# Antibody Fv designs against a bacterial DUF4248 domain-containing protein

Target, DUF4248 domain-containing protein: MEMRTYTKSELARLYFPMLDADLAMRKLRRWIKQNPALDEALSLCHVSKNADFYSRKQVSLIVEYFDEP

Starting Fv, numbered sequentially along each chain: VH: EVQLQESGAELMKPGASVKISCKATGYTYVVYIDEWIKQRPGHSLEWIGEILVVFNVKYYNEKVKGKVTFTADASSNTAYMQLSSLTSEDSAVYYCARRSLDDYYWGQGTTLTVSS VL: DIELTQSPATLSVTPGDSVSLSCRASQSVFESLHWYQQKSHESPRLLIKYADELESGIPSRFSGSGSGTDFTLSINSVETEDFGVYFCQQVFDWPETFGGGTKLDIK

The two are predicted to dock like this:
Amino acid sequence: MEMRTYTKSELARLYFPMLDADLAMRKLRRWIKQNPALDEALSLCHVSKNADFYSRKQVSLIVEYFDEP
Amino acid sequence: EVQLQESGAELMKPGASVKISCKATGYTYVVYIDEWIKQRPGHSLEWIGEILVVFNVKYYNEKVKGKVTFTADASSNTAYMQLSSLTSEDSAVYYCARRSLDDYYWGQGTTLTVSS
Amino acid sequence: DIELTQSPATLSVTPGDSVSLSCRASQSVFESLHWYQQKSHESPRLLIKYADELESGIPSRFSGSGSGTDFTLSINSVETEDFGVYFCQQVFDWPETFGGGTKLDIK
Repeated sequence: MEMRTYTKSELARLYFPMLDADLAMRKLRRWIKQNPALDEALSLCHVSKNADFYSRKQVSLIVEYFDEP
Repeated sequence: EVQLQESGAELMKPGASVKISCKATGYTYVVYIDEWIKQRPGHSLEWIGEILVVFNVKYYNEKVKGKVTFTADASSNTAYMQLSSLTSEDSAVYYCARRSLDDYYWGQGTTLTVSS
Repeated sequence: DIELTQSPATLSVTPGDSVSLSCRASQSVFESLHWYQQKSHESPRLLIKYADELESGIPSRFSGSGSGTDFTLSINSVETEDFGVYFCQQVFDWPETFGGGTKLDIK
């Protein structure tokens, strides 16, 4: 996959291609919440809490932690 | 409150290597990023890179490719930056900074002078 | 690399004046922009994080605004302690970058 900024919907659907966007996003968010160190590290990537995307920094951390979809 | 204490000023000759330390004291988070920033006299700040310590994930500015190495000693809560093959272009003040959930602190800076 | 252009380079004012400092990014950094004050021989002091969030302990006469590519630091009624150099920093993408600075001088 390309290491770039993704909308939260885009990245979630890469990990869970059989789910619709809302379900995929909720599942990815749950995976992240189940890993508090990752969740905290993502908040340190200087992206607004309410952003509808993951920055390239955040995508890189998610892929490092969960591997490529 | 985190306090960052950097190692003292260094006077070095071209071609040498130097290791700058950044010791954190006070309350610390488990998840934090240590950053290193360079400032030449009369110039703006230049980001050298960072280390996300909990995962040992390091990011270097392409400009410092092959010149800079980050390490950390968790037992002493000390981060290190080593600069190799020093030139006069490396003469600057070097800051460490630590970013955690609620805090963003800077060290006092380490002045490095490289002269022949 | 994301380039940050600050303007003006120098701004001369009298204490009591209100000022605005500009930072323009070469591409969108959304809200991932911080503002710093640096006085001679000191480390930078964080003023504003995430474009508009005032850092704890910073006087309320400082405020930040903007998103995307255009950002502004405002100082309402400048005090003598505010003179120094102001930098913006984007923290959106690697490498993180700083602007060239705006020097705030006493008139």

All structures and binding outcomes here were computed, and none has been checked by experiment.

## Design 1: VH Arg99Ser and VL Trp94Asp

VH Arg99 hydrogen-bonded to target His46 and the Leu44 backbone. VL Trp94 lay against target Lys57 and Ser60, and its backbone hydrogen-bonded to Arg56. Our model estimated that replacing both greatly diminished binding. No reliable pose emerged. Two large contact residues had shrunk at once, so neither change could be blamed alone, and the starting Fv remained the working design.

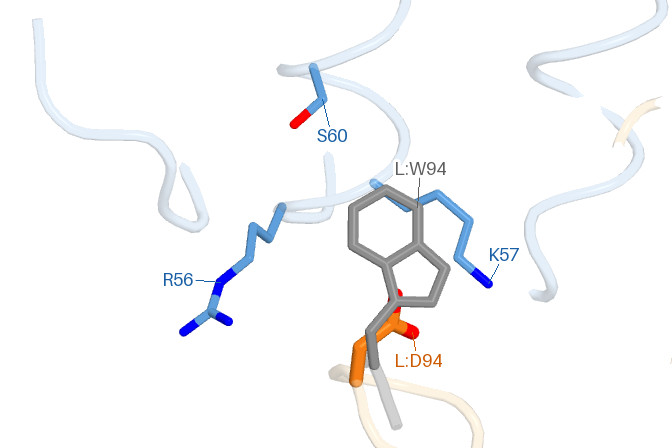
VL Trp94Asp beside target Arg56, Lys57 and Ser60, with the old side chain gray, the new one orange and target residues blue. Here and below, any dashes link polar atoms that lie close in one sampled model; a bond that most other predictions lack is treated as absent in the text.

## Design 2: VL Asp93Ser

VL Asp93, in CDR-L3, formed a salt bridge with target Arg56. Serine was expected to weaken binding severely, and the Fv could not be placed with confidence. A neutral hydroxyl cannot balance arginine's charge, which suggested that this ion pair anchored the complex. The change was dropped.

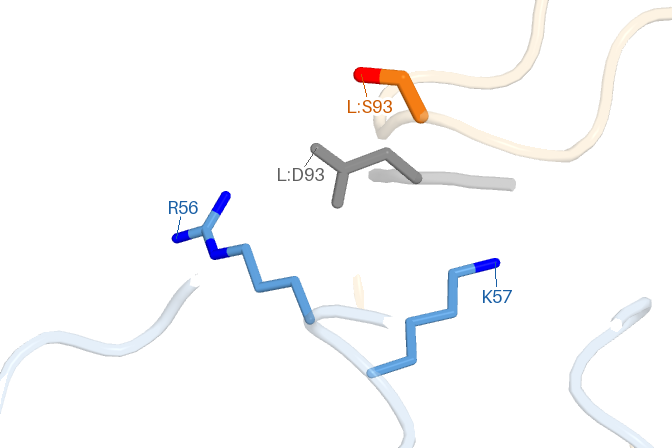
VL Asp93Ser with target Arg56 and Lys57.

## Design 3: VH Arg99Tyr and VL Ser32Glu

VH Arg99 bonded to target Leu44 and His46, though it sat near the like charge of Lys57. VL Ser32 hydrogen-bonded to the target His46 backbone. The prediction marked this pair as probably a far worse binder, with no dependable pose. Lost hydrogen bonds or crowding around His46 could have been responsible. Neither change was kept.

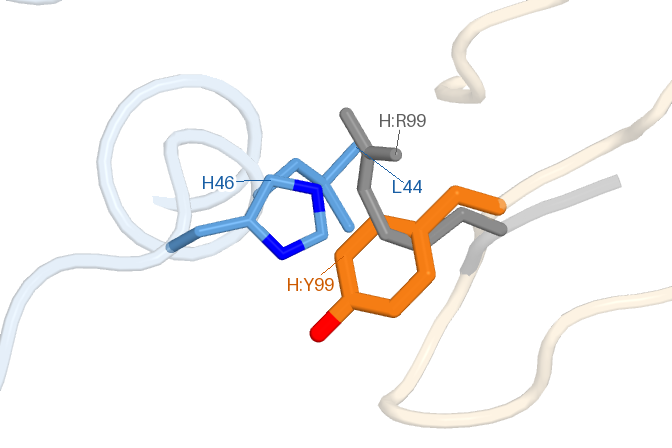
VH Arg99Tyr with target Leu44 and His46.

## Design 4: VH Ser100Tyr

VH Ser100, in CDR-H3, only grazed target Leu44. Our model estimated that tyrosine sharply reduced binding. It did form a hydrogen bond to target Glu40, so the contacts did not explain the loss; perhaps the ring was too bulky beside this helix. Serine stayed.

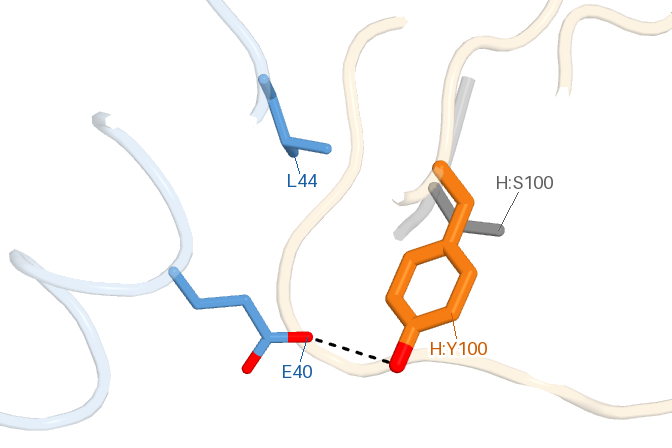
VH Ser100Tyr with target Glu40 and Leu44.

## Design 5: VL Trp94Tyr

VL Trp94 rested on target Lys57 and Ser60, with a backbone hydrogen bond to Arg56. Tyrosine was expected to weaken binding. It retained only the Lys57 contact, suggesting that the larger indole both covered more surface and helped position the loop backbone. Tryptophan was retained.

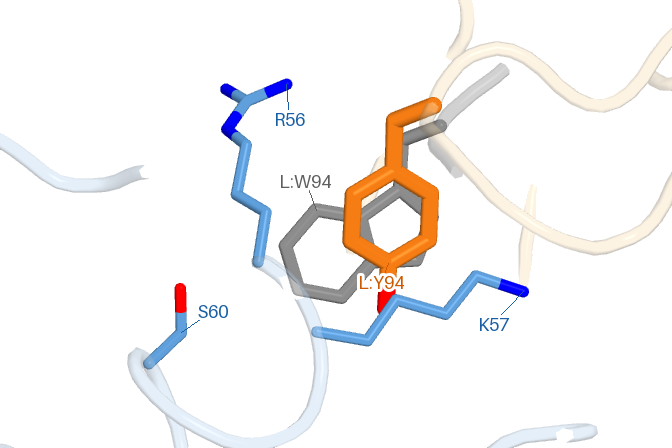
VL Trp94Tyr with target Arg56, Lys57 and Ser60.

## Design 6: VH Ser100Asn

VH Ser100 made only glancing contact with target Leu44. Asparagine was predicted to be a roughly neutral change. It touched Leu44 just as lightly, while neighboring VH Leu101 gained contacts with target Glu40 and Leu44. The position seemed to tolerate a modest polar side chain, but the change was not adopted.

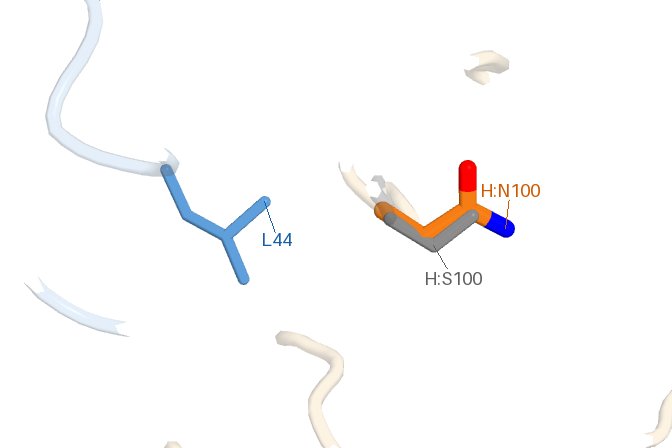
VH Ser100Asn with target Leu44.

## Design 7: VH Tyr59Phe and VL Val91Ala

VH Tyr59 brushed target Ser60. VL Val91 lay against target His46, and its backbone hydrogen-bonded to Lys57. Our model estimated that the two changes diminished binding. VH Phe59 had no stable target contact, VL Ala91 kept both interactions, and VL Tyr50 gained target Val47. Losing either the hydroxyl or valine's bulk may have loosened the fit, and both changes were discarded.

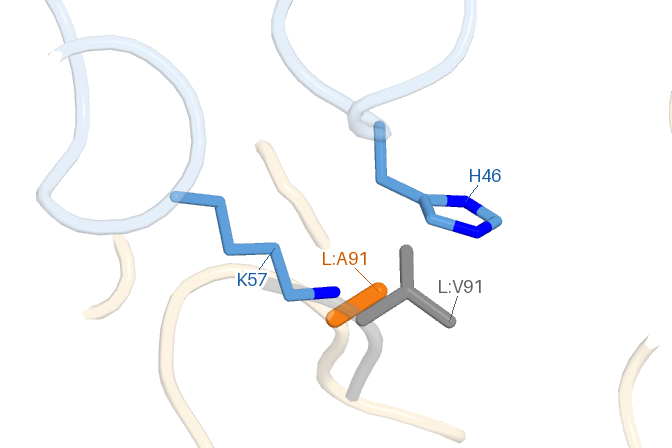
VL Val91Ala with target His46 and Lys57.

## Design 8: VL Ser32Ala and VL Tyr50Lys

VL Ser32 hydrogen-bonded to the backbone of target His46, and VL Tyr50 leaned on the same residue. Together the changes were expected to improve binding. VL Lys50 still contacted His46, but VL Ala32 hardly reached it and VL His34 lost its hydrogen bond there. VL Phe92 gained target Val47. The light chain may have settled more comfortably against this loop, though the credit could not be divided here. This became the working design.

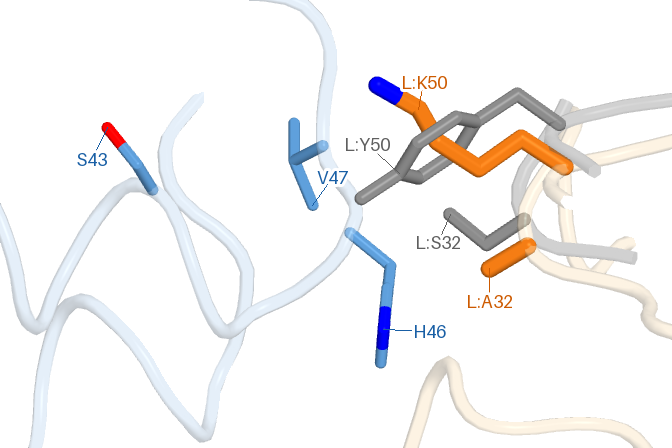
VL Tyr50Lys and VL Ser32Ala with target Ser43, His46 and Val47.

## Design 9: VL Phe92Ile

VL Phe92 covered target Val47, Phe53 and Ser55. With isoleucine, the prediction was for a probably worse binder. Only the Ser55 contact survived, although VL Ala32 moved against target His46. A flat aromatic ring apparently spanned this patch better than a shorter, branched side chain. Phenylalanine stayed.

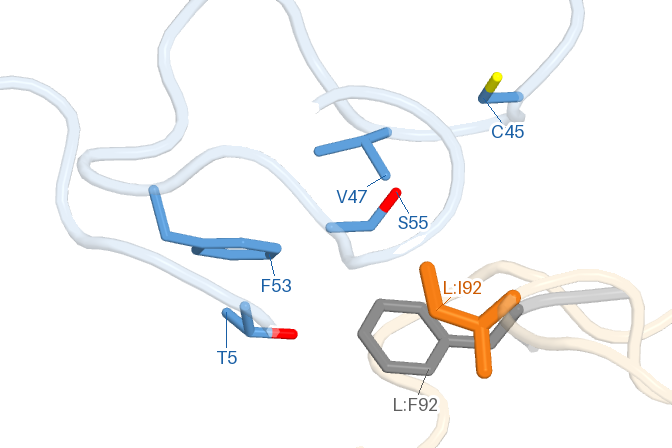
VL Phe92Ile with target Val47, Phe53 and Ser55.

## Design 10: VL Glu96Asp

VL Glu96 formed a salt bridge with target Lys57. Our model estimated that aspartate boosted binding. The salt bridge persisted and no new contact accounted for the gain. With one less methylene, aspartate may have held the charge at a better distance or lost less flexibility on binding. It joined the working design.

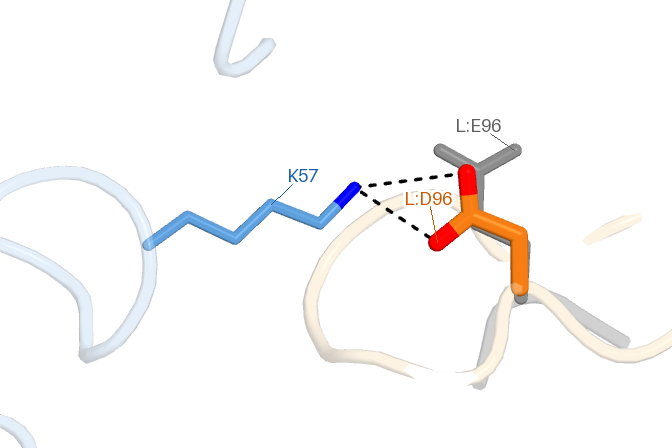
VL Glu96Asp with target Lys57.

## Design 11: VL Lys50Tyr

VL Lys50, in CDR-L2, lay against target His46. Restoring tyrosine was expected to weaken binding. Tyrosine touched His46 too, so the contacts offered no explanation; lysine's flexibility or charge may have suited the site. The reversal supported a contribution from lysine in Design 8, and it was retained.

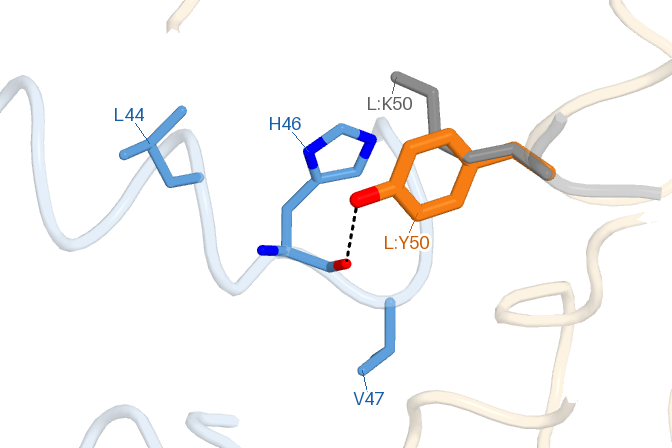
VL Lys50Tyr with target Leu44, His46 and Val47.

## Design 12: VH Tyr59Trp

VH Tyr59, in CDR-H2, only skimmed target Ser60 and Leu61. Tryptophan was predicted to give a probably better binder. It pressed against target Lys57 and hydrogen-bonded to Ser60. VH Glu50 gained a salt bridge to target Lys57 and VL Trp94 gained packing on Arg56, while VL Lys50 lost target His46 and VL Val91 lost its backbone bond to Lys57. The indole likely filled space that tyrosine left open, and it entered the working design.

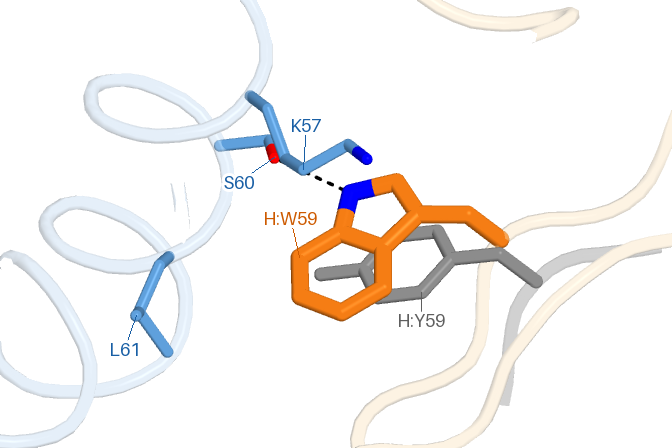
VH Tyr59Trp with target Lys57, Ser60 and Leu61.

## Design 13: VL Ala32Val and VL Asp96Tyr

VL Ala32 scarcely touched target His46, and VL Asp96 was paired with target Lys57. Our model estimated that these changes diminished binding. Both new residues contacted His46, and VL Tyr96 also hydrogen-bonded to Lys57. However, the salt bridge was gone, and nearby shifts cost VH Trp59 its bond to target Ser60 and VL Phe92 its contact with Val47. The added packing apparently did not compensate, and neither change was kept.

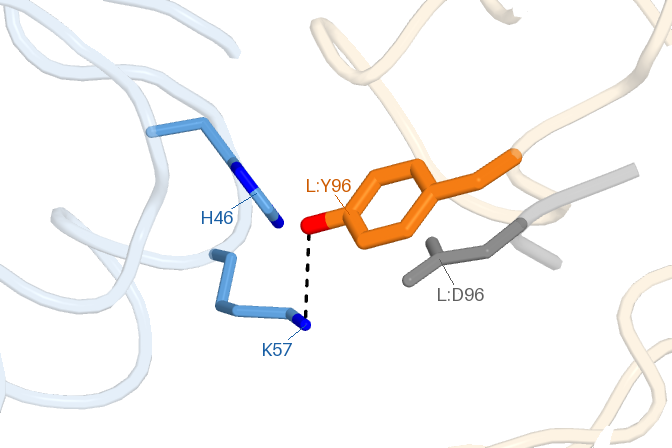
VL Asp96Tyr with target His46 and Lys57.

## Design 14: VL Phe30Tyr

VL Phe30, in CDR-L1, rested against target Phe53. Tyrosine was expected to leave binding about as it was. It kept the same contact, so the ring probably did the work and the hydroxyl added little. The working design was unchanged.

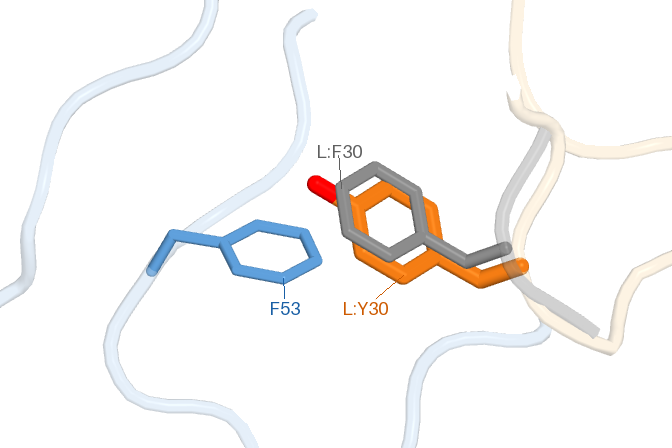
VL Phe30Tyr with target Phe53.

## Design 15: VH Trp59Tyr and VL Phe30Glu

VH Trp59 engaged target Lys57 and Ser60, and VL Phe30 met target Phe53. The prediction pointed to a probably much worse binder. VH Tyr59 only grazed target Leu61, although VL Val91 regained its backbone bond to Lys57. VL Glu30 still reached target Phe53. Undoing Design 12 likely explained part of the loss, and placing a charge against an aromatic ring may have added to it. Both changes were dropped.

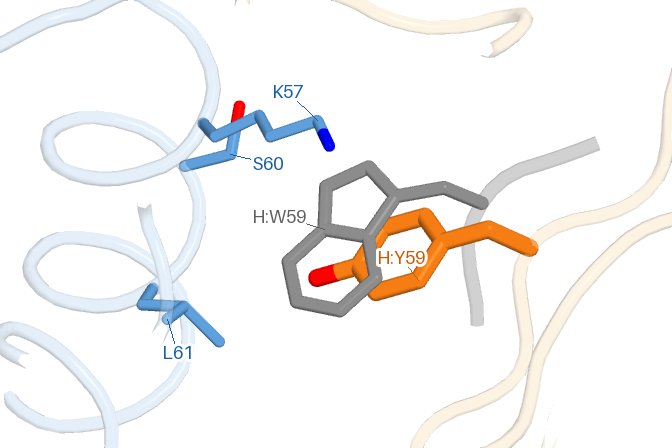
VH Trp59Tyr with target Lys57, Ser60 and Leu61.

## Design 16: VL Phe92Ile and VL Asp93Gly

VL Phe92 spanned target Val47, Phe53 and Ser55, and VL Asp93 was paired with target Arg56. Our model estimated that the combination greatly diminished binding. VL Ile92 lost target Ser55, VL Gly93 could form no salt bridge, and VL Trp94 lost its backbone bond to target Arg56. New heavy-chain contacts with target Lys57 evidently did not make up for this. The result agreed with Designs 2 and 9, and neither change was adopted.

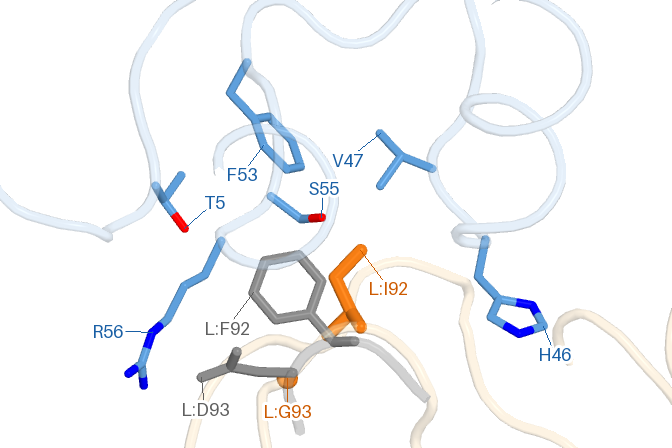
VL Phe92Ile and VL Asp93Gly with target Val47, Phe53, Ser55 and Arg56.

## The best design and what the target favored

Design 12 was the best overall, carrying VH Tyr59Trp, VL Ser32Ala, VL Tyr50Lys and VL Glu96Asp. It had a confidently modelled interface and was predicted to bind far better than the starting Fv.

Final sequence: VH: EVQLQESGAELMKPGASVKISCKATGYTYVVYIDEWIKQRPGHSLEWIGEILVVFNVKWYNEKVKGKVTFTADASSNTAYMQLSSLTSEDSAVYYCARRSLDDYYWGQGTTLTVSS VL: DIELTQSPATLSVTPGDSVSLSCRASQSVFEALHWYQQKSHESPRLLIKKADELESGIPSRFSGSGSGTDFTLSINSVETEDFGVYFCQQVFDWPDTFGGGTKLDIK

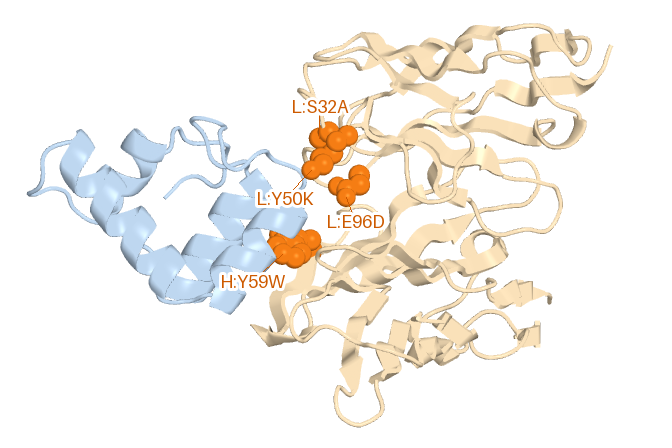
The final complex, with the target pale blue, the binder pale orange and the side chains that differ from the start as orange spheres.

The predictions favored acidic partners for the target's adjacent basic residues: VL Asp93 for Arg56, and VL Asp96, supported by VH Glu50, for Lys57. Around those pairs they favored large aromatics, with tryptophan preferred to tyrosine at both VH 59 and VL 94. The target's Val47, Phe53 and Ser55 patch suited phenylalanine at VL 92, while either phenylalanine or tyrosine served at VL 30.

Near target His46, the preferred combination was VL Ala32 with VL Lys50, alongside VL Val91 and VH Arg99. That arginine was only ever replaced together with another residue, but both such designs lost a reliable pose. VH Val31, Ile33, Leu52 and Phe55 supplied hydrophobic contacts to the target helices and were never varied.

The predictions argued against removing the acidic charges, shrinking the CDR-L3 aromatics or putting a bulky ring at VH 100. An extra hydrogen bond or contact was not enough on its own to improve predicted binding.